The surface this nanobody covers is formed mainly by a helix near the target's C-terminus and a neighbouring strand, with a loop and an earlier helix at the margins. It combines aromatic and aliphatic side chains with charged ones and an exposed stretch of backbone. The target is an Immunity protein 35 domain-containing protein from Chitinophagaceae, and the sequence may represent a single domain of it.

Target sequence: MLNFEQAKVIALSKLKEIENEAKIRLAFFENDTLSFDYGWVFFYQSEEFVKTGDTQNMIGGNAPILIDKYDGNIYLTGTRKDIKEYVKIYSEFKKTWLS

Starting nanobody (VHH) sequence: QVQLQESGGGLVQPGGSLRLSCAASGTIVSKNDMGWYRQAPGKERELVASISSDGVLLYAESVEGRFTISRDNVKNTLYLQMNSLKPEDTAMYYCRDATKDSWGQGTQVTVSS

Here is the predicted structure of the unmutated complex.
Amino acid sequence: MLNFEQAKVIALSKLKEIENEAKIRLAFFENDTLSFDYGWVFFYQSEEFVKTGDTQNMIGGNAPILIDKYDGNIYLTGTRKDIKEYVKIYSEFKKTWLS
Amino acid sequence: QVQLQESGGGLVQPGGSLRLSCAASGTIVSKNDMGWYRQAPGKERELVASISSDGVLLYAESVEGRFTISRDNVKNTLYLQMNSLKPEDTAMYYCRDATKDSWGQGTQVTVSS
Repeated sequence: MLNFEQAKVIALSKLKEIENEAKIRLAFFENDTLSFDYGWVFFYQSEEFVKTGDTQNMIGGNAPILIDKYDGNIYLTGTRKDIKEYVKIYSEFKKTWLS
Repeated sequence: QVQLQESGGGLVQPGGSLRLSCAASGTIVSKNDMGWYRQAPGKERELVASISSDGVLLYAESVEGRFTISRDNVKNTLYLQMNSLKPEDTAMYYCRDATKDSWGQGTQVTVSS
């Protein structure tokens, strides 16, 4: 089972892949990371928006990164629904697996 | 009683495509939280894709952009369209009705160069 620092390393590696594809610097909202029973959700945006809050720097398609604490698998949520919905659904599928 | 019957697996070359089907009886696919799992030899079963009763989609990062989960309410069937297949996609694939806590028997997908 992963600890938070191990999960953050995985999430950062995925973020760097997304940076390379988008050709824009990205950063996590460090204080907004969601913890739940089966892992963590990492939120990100352009580095400039994270630093300045200037909405002209906001990017789309920045689906949060979900890391499973038991197996380290990465799930990309959508951006069209409340993150709580994605966490609820994932937890339902994971709960019955572990039970 | 709920029955889930997978089909559509087989042997395919890297870069190929397959569509898996999961025909359901005793449950209503469009009303339930449905998913596809896979288990490779020597590995734990993992969630590949899910679609909630409200249409919320979730994909494992390893298959995002290549696999598409969908359902046909008339046929009461869940689908997994798998494109750009890679050897690491080789696994037994299982249909799951998470609302009813029911599993299919699985269908084998083998991607071999």

Every structure and binding outcome here comes from prediction, with nothing measured in the laboratory. Residues are numbered sequentially along each chain, without an antibody numbering scheme.

In the starting model, the nanobody's framework residues Y37, R45 and L47 lie against a patch formed by target Y75, Y90, F93 and W97. Binder Y59 and E61 pair their backbones with the target strand, and E61 forms a salt bridge with target K14. Each round modifies the current lead, initially this starting design, and is judged against it. Replacements are always in the binder.

The first round changes D to N at position 33 and G to W at position 35, both in CDR1. Predicted binding stays about the same. N33 hydrogen-bonds to target E92, where the aspartate faced a like charge, and W35 reaches target I89, E92 and F93, which glycine could scarcely do. However, binder Y37 and R96 lose hydrogen bonds and S50 loses contact with target F93. Gains and losses may cancel, and the lead is unchanged.

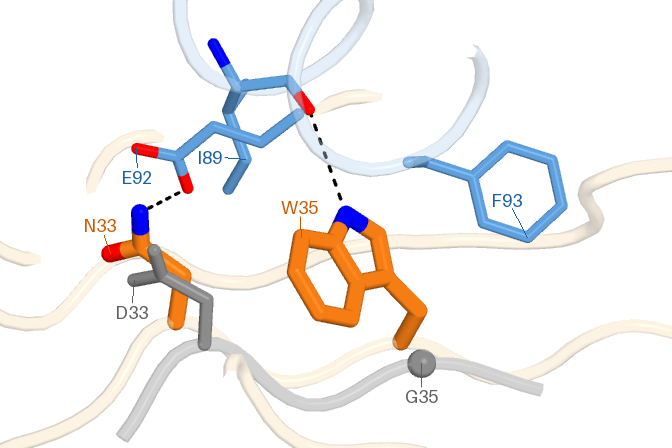
D to N at position 33 and G to W at position 35 near target I89, E92 and F93, with old side chains gray, new ones orange and target residues blue. Each close-up shows one of several predicted models, with close polar atoms joined by dashes; the description keeps to bonds found in a majority of the models.

Next comes L to Y at position 58, in CDR2, which is predicted to diminish binding sharply. The leucine rests against target Y75 and Y90, whereas the variant yields no reliable model of the complex. A long, rigid ring may not fit beside these tyrosines.

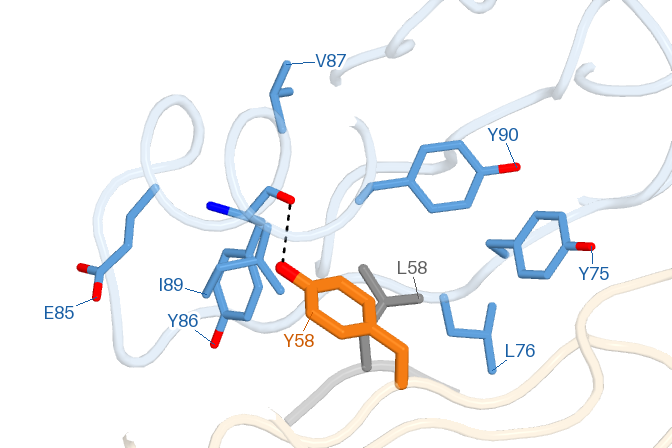
L to Y at position 58, with target Y75, Y86, I89 and Y90.

The third round combines D to N at position 33 with two CDR3 replacements, A to H at position 98 and T to D at position 99. Together they are predicted to diminish binding greatly. A98 originally sits against target E92 and F93, and T99 grazes E92. Histidine could crowd the helix and aspartate could repel E92, but no dependable complex is available to check either idea.

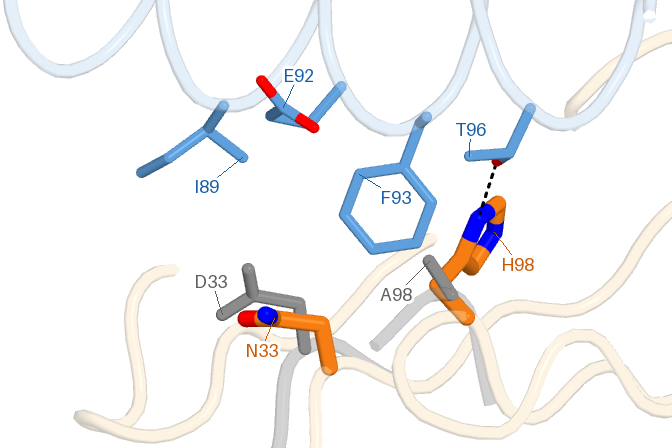
A to H at position 98 and D to N at position 33, with target E92, F93 and T96.

S to N at position 52 and V to I at position 56, both in CDR2, then accompany A to H at position 98. Predicted binding falls steeply. In the lead, S52 touches target I89 and V56 lies against target K81 and Y86. All three replacements add bulk at existing contacts, which may be why the variant finds no convincing placement.

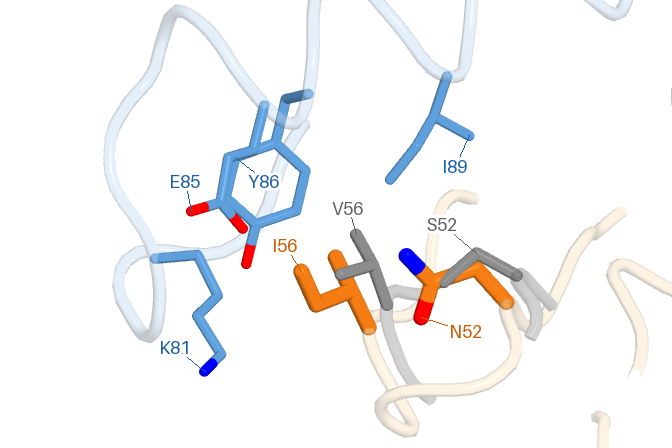
V to I at position 56 and S to N at position 52, with target K81, Y86 and I89.

Another round tries S to N at position 50, S to K at position 52 and R to I at position 96. This set is predicted to diminish binding severely. The serines contact target F93 and I89, so larger polar groups might be awkward there, and isoleucine cannot reproduce the arginine's hydrogen bond to target T96. With the complex unresolved, their effects cannot be separated.

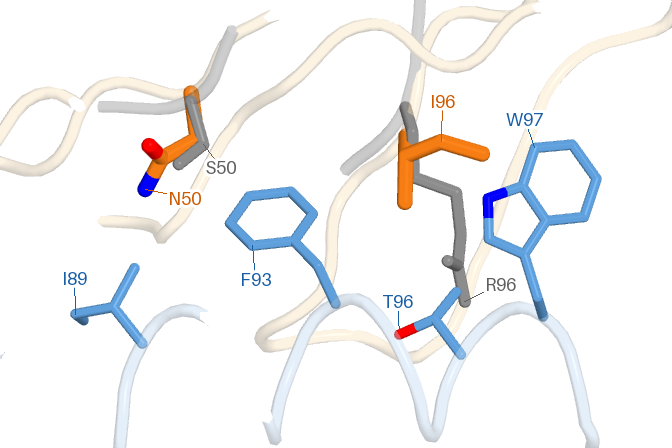
R to I at position 96 and S to N at position 50, with target I89, F93 and T96.

With S to I at position 52, A to E at position 98 and D to N at position 101, the computed result is a large drop in binding. Isoleucine would suit target I89 chemically but needs more room than serine, and E98 would bring negative charge toward target E92. Binder D101 only brushes target T96. The variant's placement is too uncertain to identify a cause.

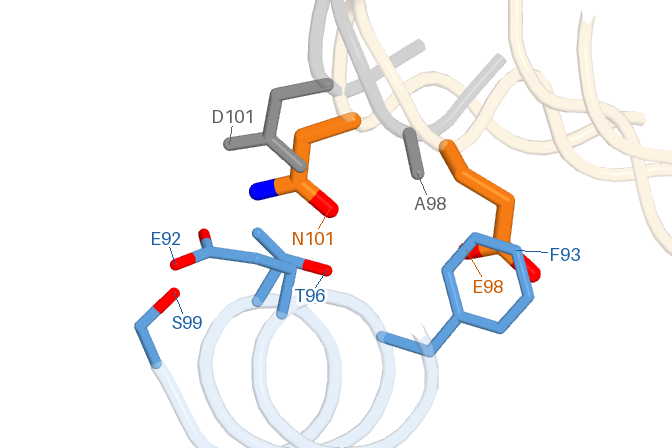
A to E at position 98 and D to N at position 101, with target E92, F93 and T96.

The seventh round pairs L to V at position 58 with R to H at position 96. The pair is predicted to diminish binding strongly, and no credible complex emerges. Both side chains become shorter, so valine may fall short of target Y75 and Y90, while histidine may miss the hydrogen bond to target T96.

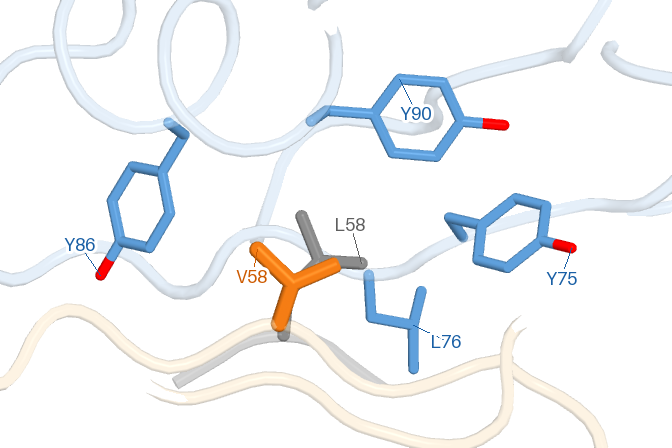
L to V at position 58, with target Y75, Y86 and Y90.

S to Y at position 50, made alone, is predicted to diminish binding drastically. The serine lies directly against target F93. Aromatic rings can stack favorably, but only where there is room, and the lack of a trustworthy complex suggests there is little here.

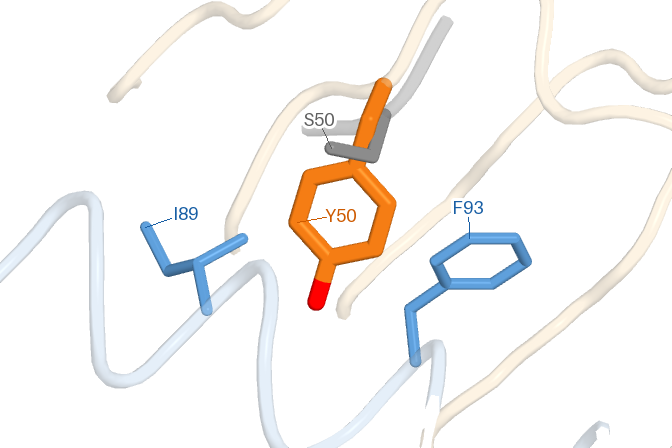
S to Y at position 50, with target I89 and F93.

Back in CDR1, D to V at position 33 comes with G to L at position 35. Modelled binding is much diminished, with no settled placement. Valine removes the like charge near target E92 but cannot hydrogen-bond to it as asparagine did. Size alone is an unlikely explanation, since the larger tryptophan was accommodated at position 35.

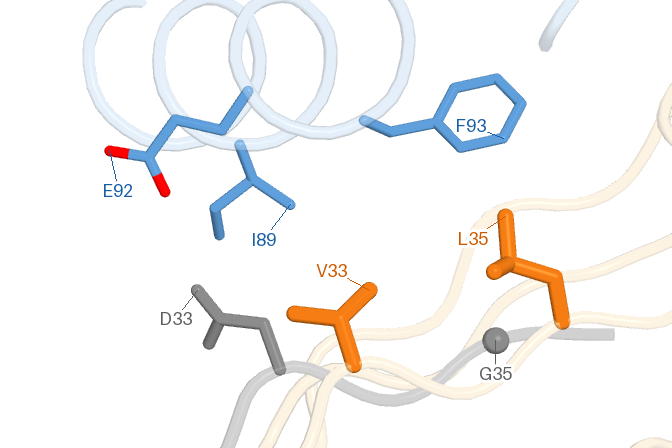
D to V at position 33 and G to L at position 35, with target I89, E92 and F93.

The tenth round makes L to K at position 58, and the prediction is a heavy loss of binding. No reliable complex forms in the model. Lysine would put a charge where leucine meets target Y75 and Y90, and shielding that charge from water is probably costly.

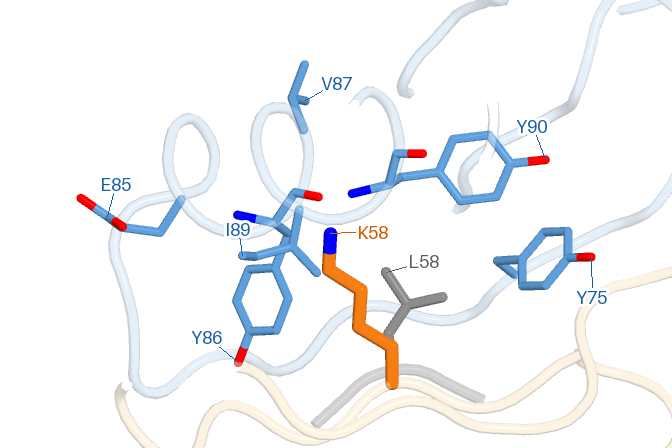
L to K at position 58, with target Y75, Y86, I89 and Y90.

One residue along, Y to S at position 59 leaves predicted binding essentially unchanged. Both residues make the same backbone hydrogen bond with target L76, an interaction that does not require the ring. The starting design remains the current lead.

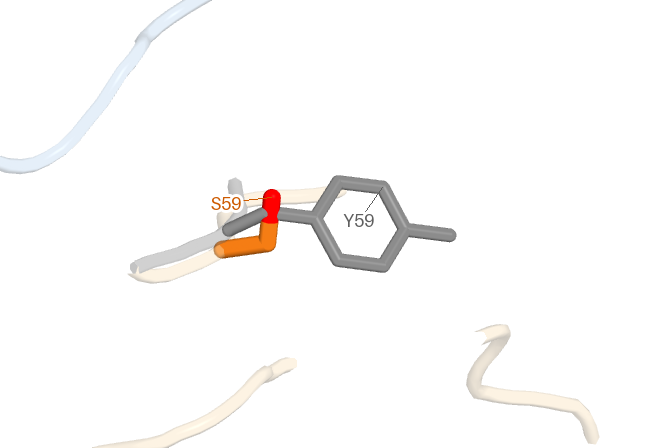
Y to S at position 59, with no target residue near enough to be drawn.

The following round groups L to F at position 57, L to Y at position 58 and Y to S at position 59. The combination is predicted to diminish binding greatly and cannot be placed with confidence. L57 barely reaches target Y86, and S59 was tolerated alone. Y58 is the likeliest cause, having had a similar effect by itself.

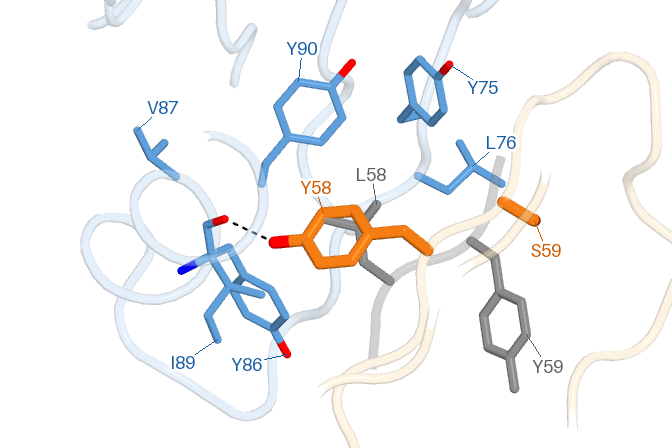
L to Y at position 58 and Y to S at position 59, with target Y75, L76 and Y90.

D to K at position 33 is now joined by L to I at position 58. This pair is predicted to boost binding. K33 forms a salt bridge with target E92, while I58 keeps leucine's contacts with target Y75 and Y90 and adds Y86 and I89. Binder R96 also gains a hydrogen bond to the backbone of target F93, although binder Y37 stops resting on that residue. Either replacement could be responsible, and both enter the current lead.

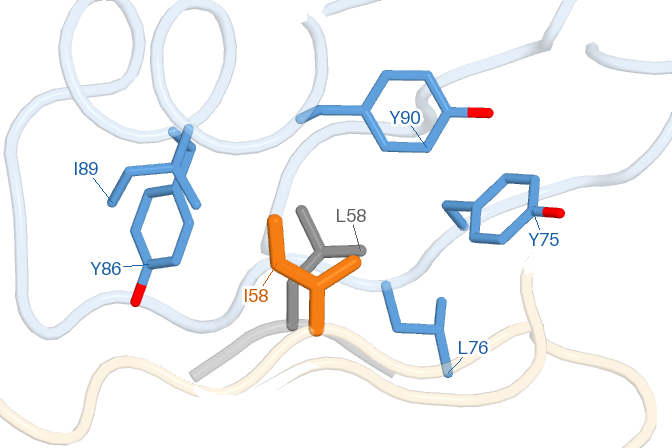
L to I at position 58, with target Y75, Y86, I89 and Y90.

K to D at position 33 then restores the original residue and is predicted to boost binding further. The salt bridge with target E92 disappears while contact with F93 remains, so the contacts do not explain the gain. This new lead differs from the start only by I58, which isolates that replacement's benefit. Isoleucine branches closer to the backbone than leucine and apparently fits this hydrophobic patch better.

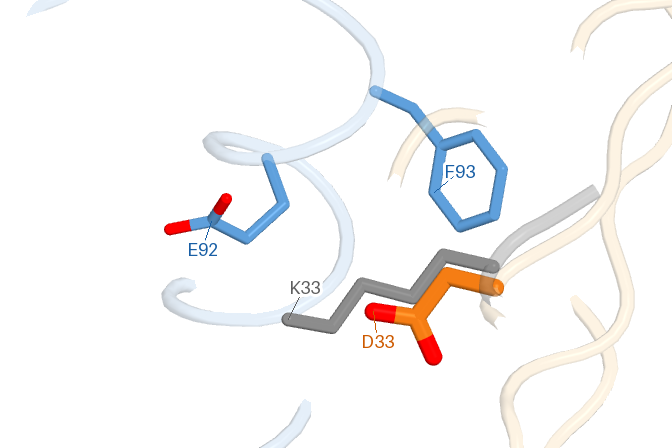
K to D at position 33, with target E92 and F93.

The fifteenth round introduces I to T at position 28, G to Y at position 35 and A to S at position 98. They are predicted to diminish binding. Position 28 makes no lasting target contact in either form. Y35 lies against target I89 and F93 and hydrogen-bonds to E92 and the I89 backbone, while binder D33 gains a salt bridge with target K88. However, binder D33, S50 and residue 98 lose their packing on target F93, and Y37 loses its hydrogen bond there. The new contacts seemingly do not compensate, and the lead stands.

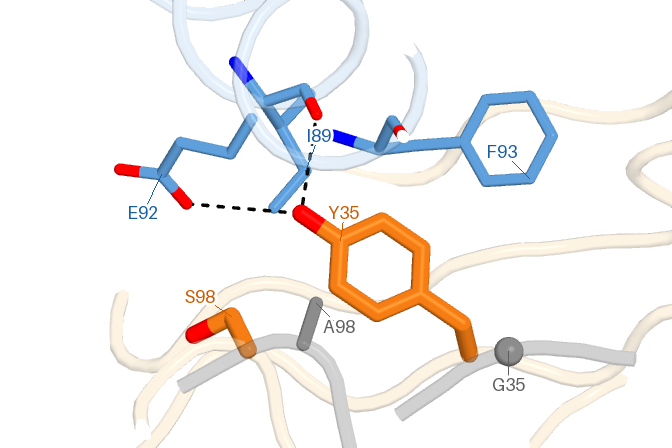
G to Y at position 35 and A to S at position 98, with target I89, E92 and F93.

V to P at position 56 makes no appreciable difference to predicted binding. Proline, also compact and nonpolar, preserves valine's contacts with target K81, Y86 and I89. The current lead keeps valine.

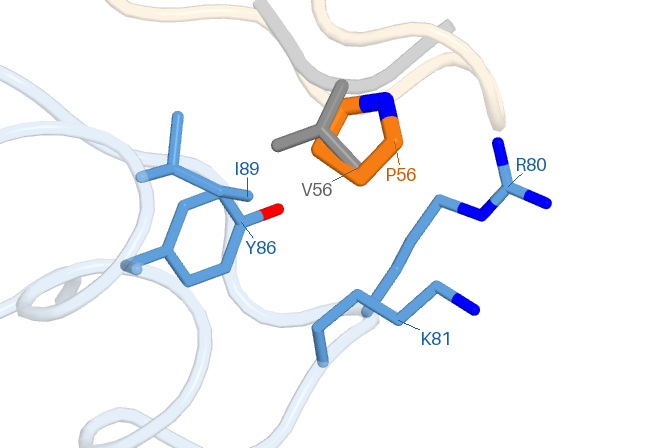
V to P at position 56, with target K81, Y86 and I89.

G to Y at position 35 and A to S at position 98 return, this time with R to Y at position 96. The trio is predicted to boost binding and becomes the current lead. Y35 repeats its contacts with target I89, E92 and F93, and binder D33 again pairs with target K88. S98 leaves target F93 and now hydrogen-bonds to E92. Y96 rests on target T96, giving up arginine's hydrogen bonds. The contrast with the fifteenth round suggests that Y96 helps the other replacements fit, but that round also altered position 28, so the credit is uncertain.

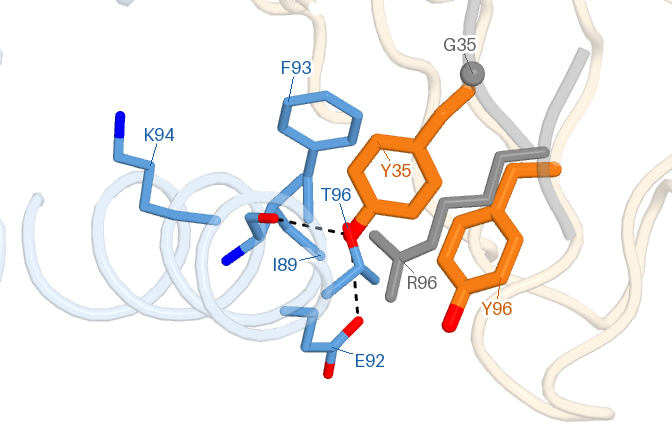
R to Y at position 96 and G to Y at position 35, with target I89, E92, F93 and T96.

On this lead, V to K at position 56 is predicted to diminish binding sharply. Valine contacts target K81 and Y86, and the variant has no dependable placement. A long, positive side chain may be repelled by K81 or fit poorly against the ring.

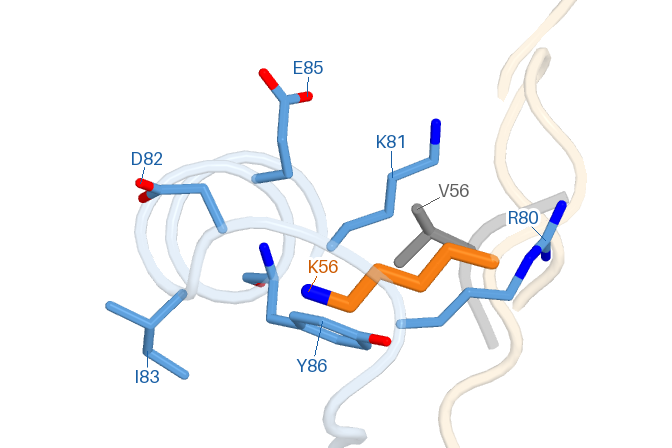
V to K at position 56, with target R80, K81, E85 and Y86.

V to P at position 56 is then tried on the same lead. Computed binding is greatly diminished, and the complex becomes uncertain. Valine's contacts with target K81 and Y86 do not explain why a previously neutral replacement now matters. The changes at positions 35, 96 and 98 may leave less tolerance for proline's rigid backbone.

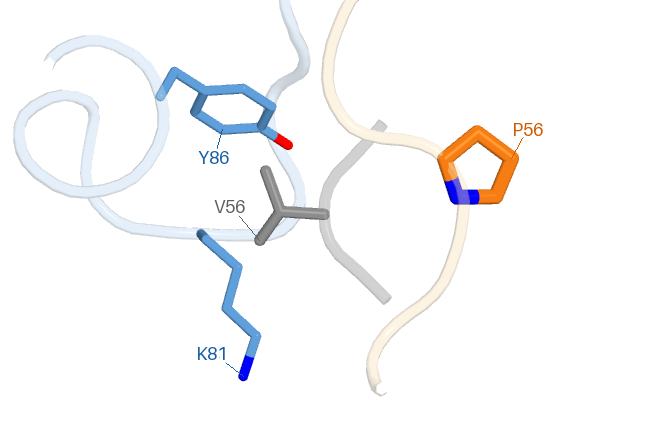
V to P at position 56, with target K81 and Y86.

The best design overall is the lead from the seventeenth round, carrying Y35, I58, Y96 and S98. Its interface is modelled with confidence, and it is predicted to bind far better than the starting nanobody.

Final sequence: QVQLQESGGGLVQPGGSLRLSCAASGTIVSKNDMYWYRQAPGKERELVASISSDGVLIYAESVEGRFTISRDNVKNTLYLQMNSLKPEDTAMYYCYDSTKDSWGQGTQVTVSS

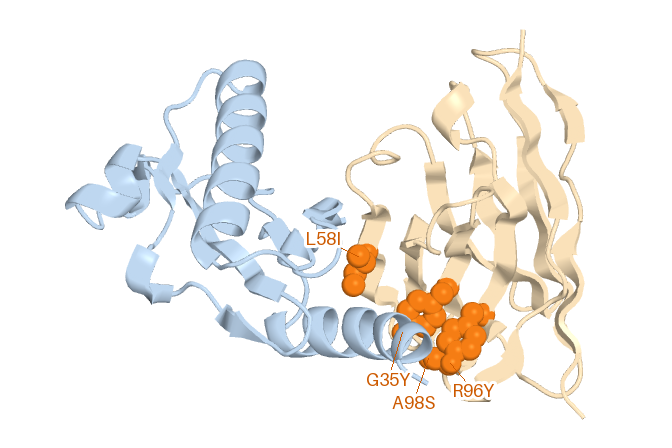
The final complex, with the target pale blue, the binder pale orange and side chains that differ from the start as orange spheres.

For this target, the predictions favor a branched hydrophobic residue at binder position 58, specifically isoleucine, against target Y75, Y86, I89 and Y90. Along the helix, they favor Y35, Y96 and S98 as a set, combining ring contacts on target I89, F93 and T96 with hydrogen bonds to E92. Aspartate is preferred to lysine at position 33 where the two are compared, and in the final model it pairs with target K88. Binder Y37, R45 and L47 cover target F93 and its aromatic neighbours, while positions 59 and 61 pair with the strand through their backbones. Of these supporting positions, only 59 is varied, and it tolerates serine.

The predictions argue against tyrosine or lysine at position 58, tyrosine at position 50, and lysine or, in the final setting, proline in place of V56. Larger residues at positions 52 and 98 also fare poorly, though only ever in combination with other replacements. Overall, the models favor close fit along the helix over added bulk or an extra salt bridge, with each replacement judged alongside the others in the design.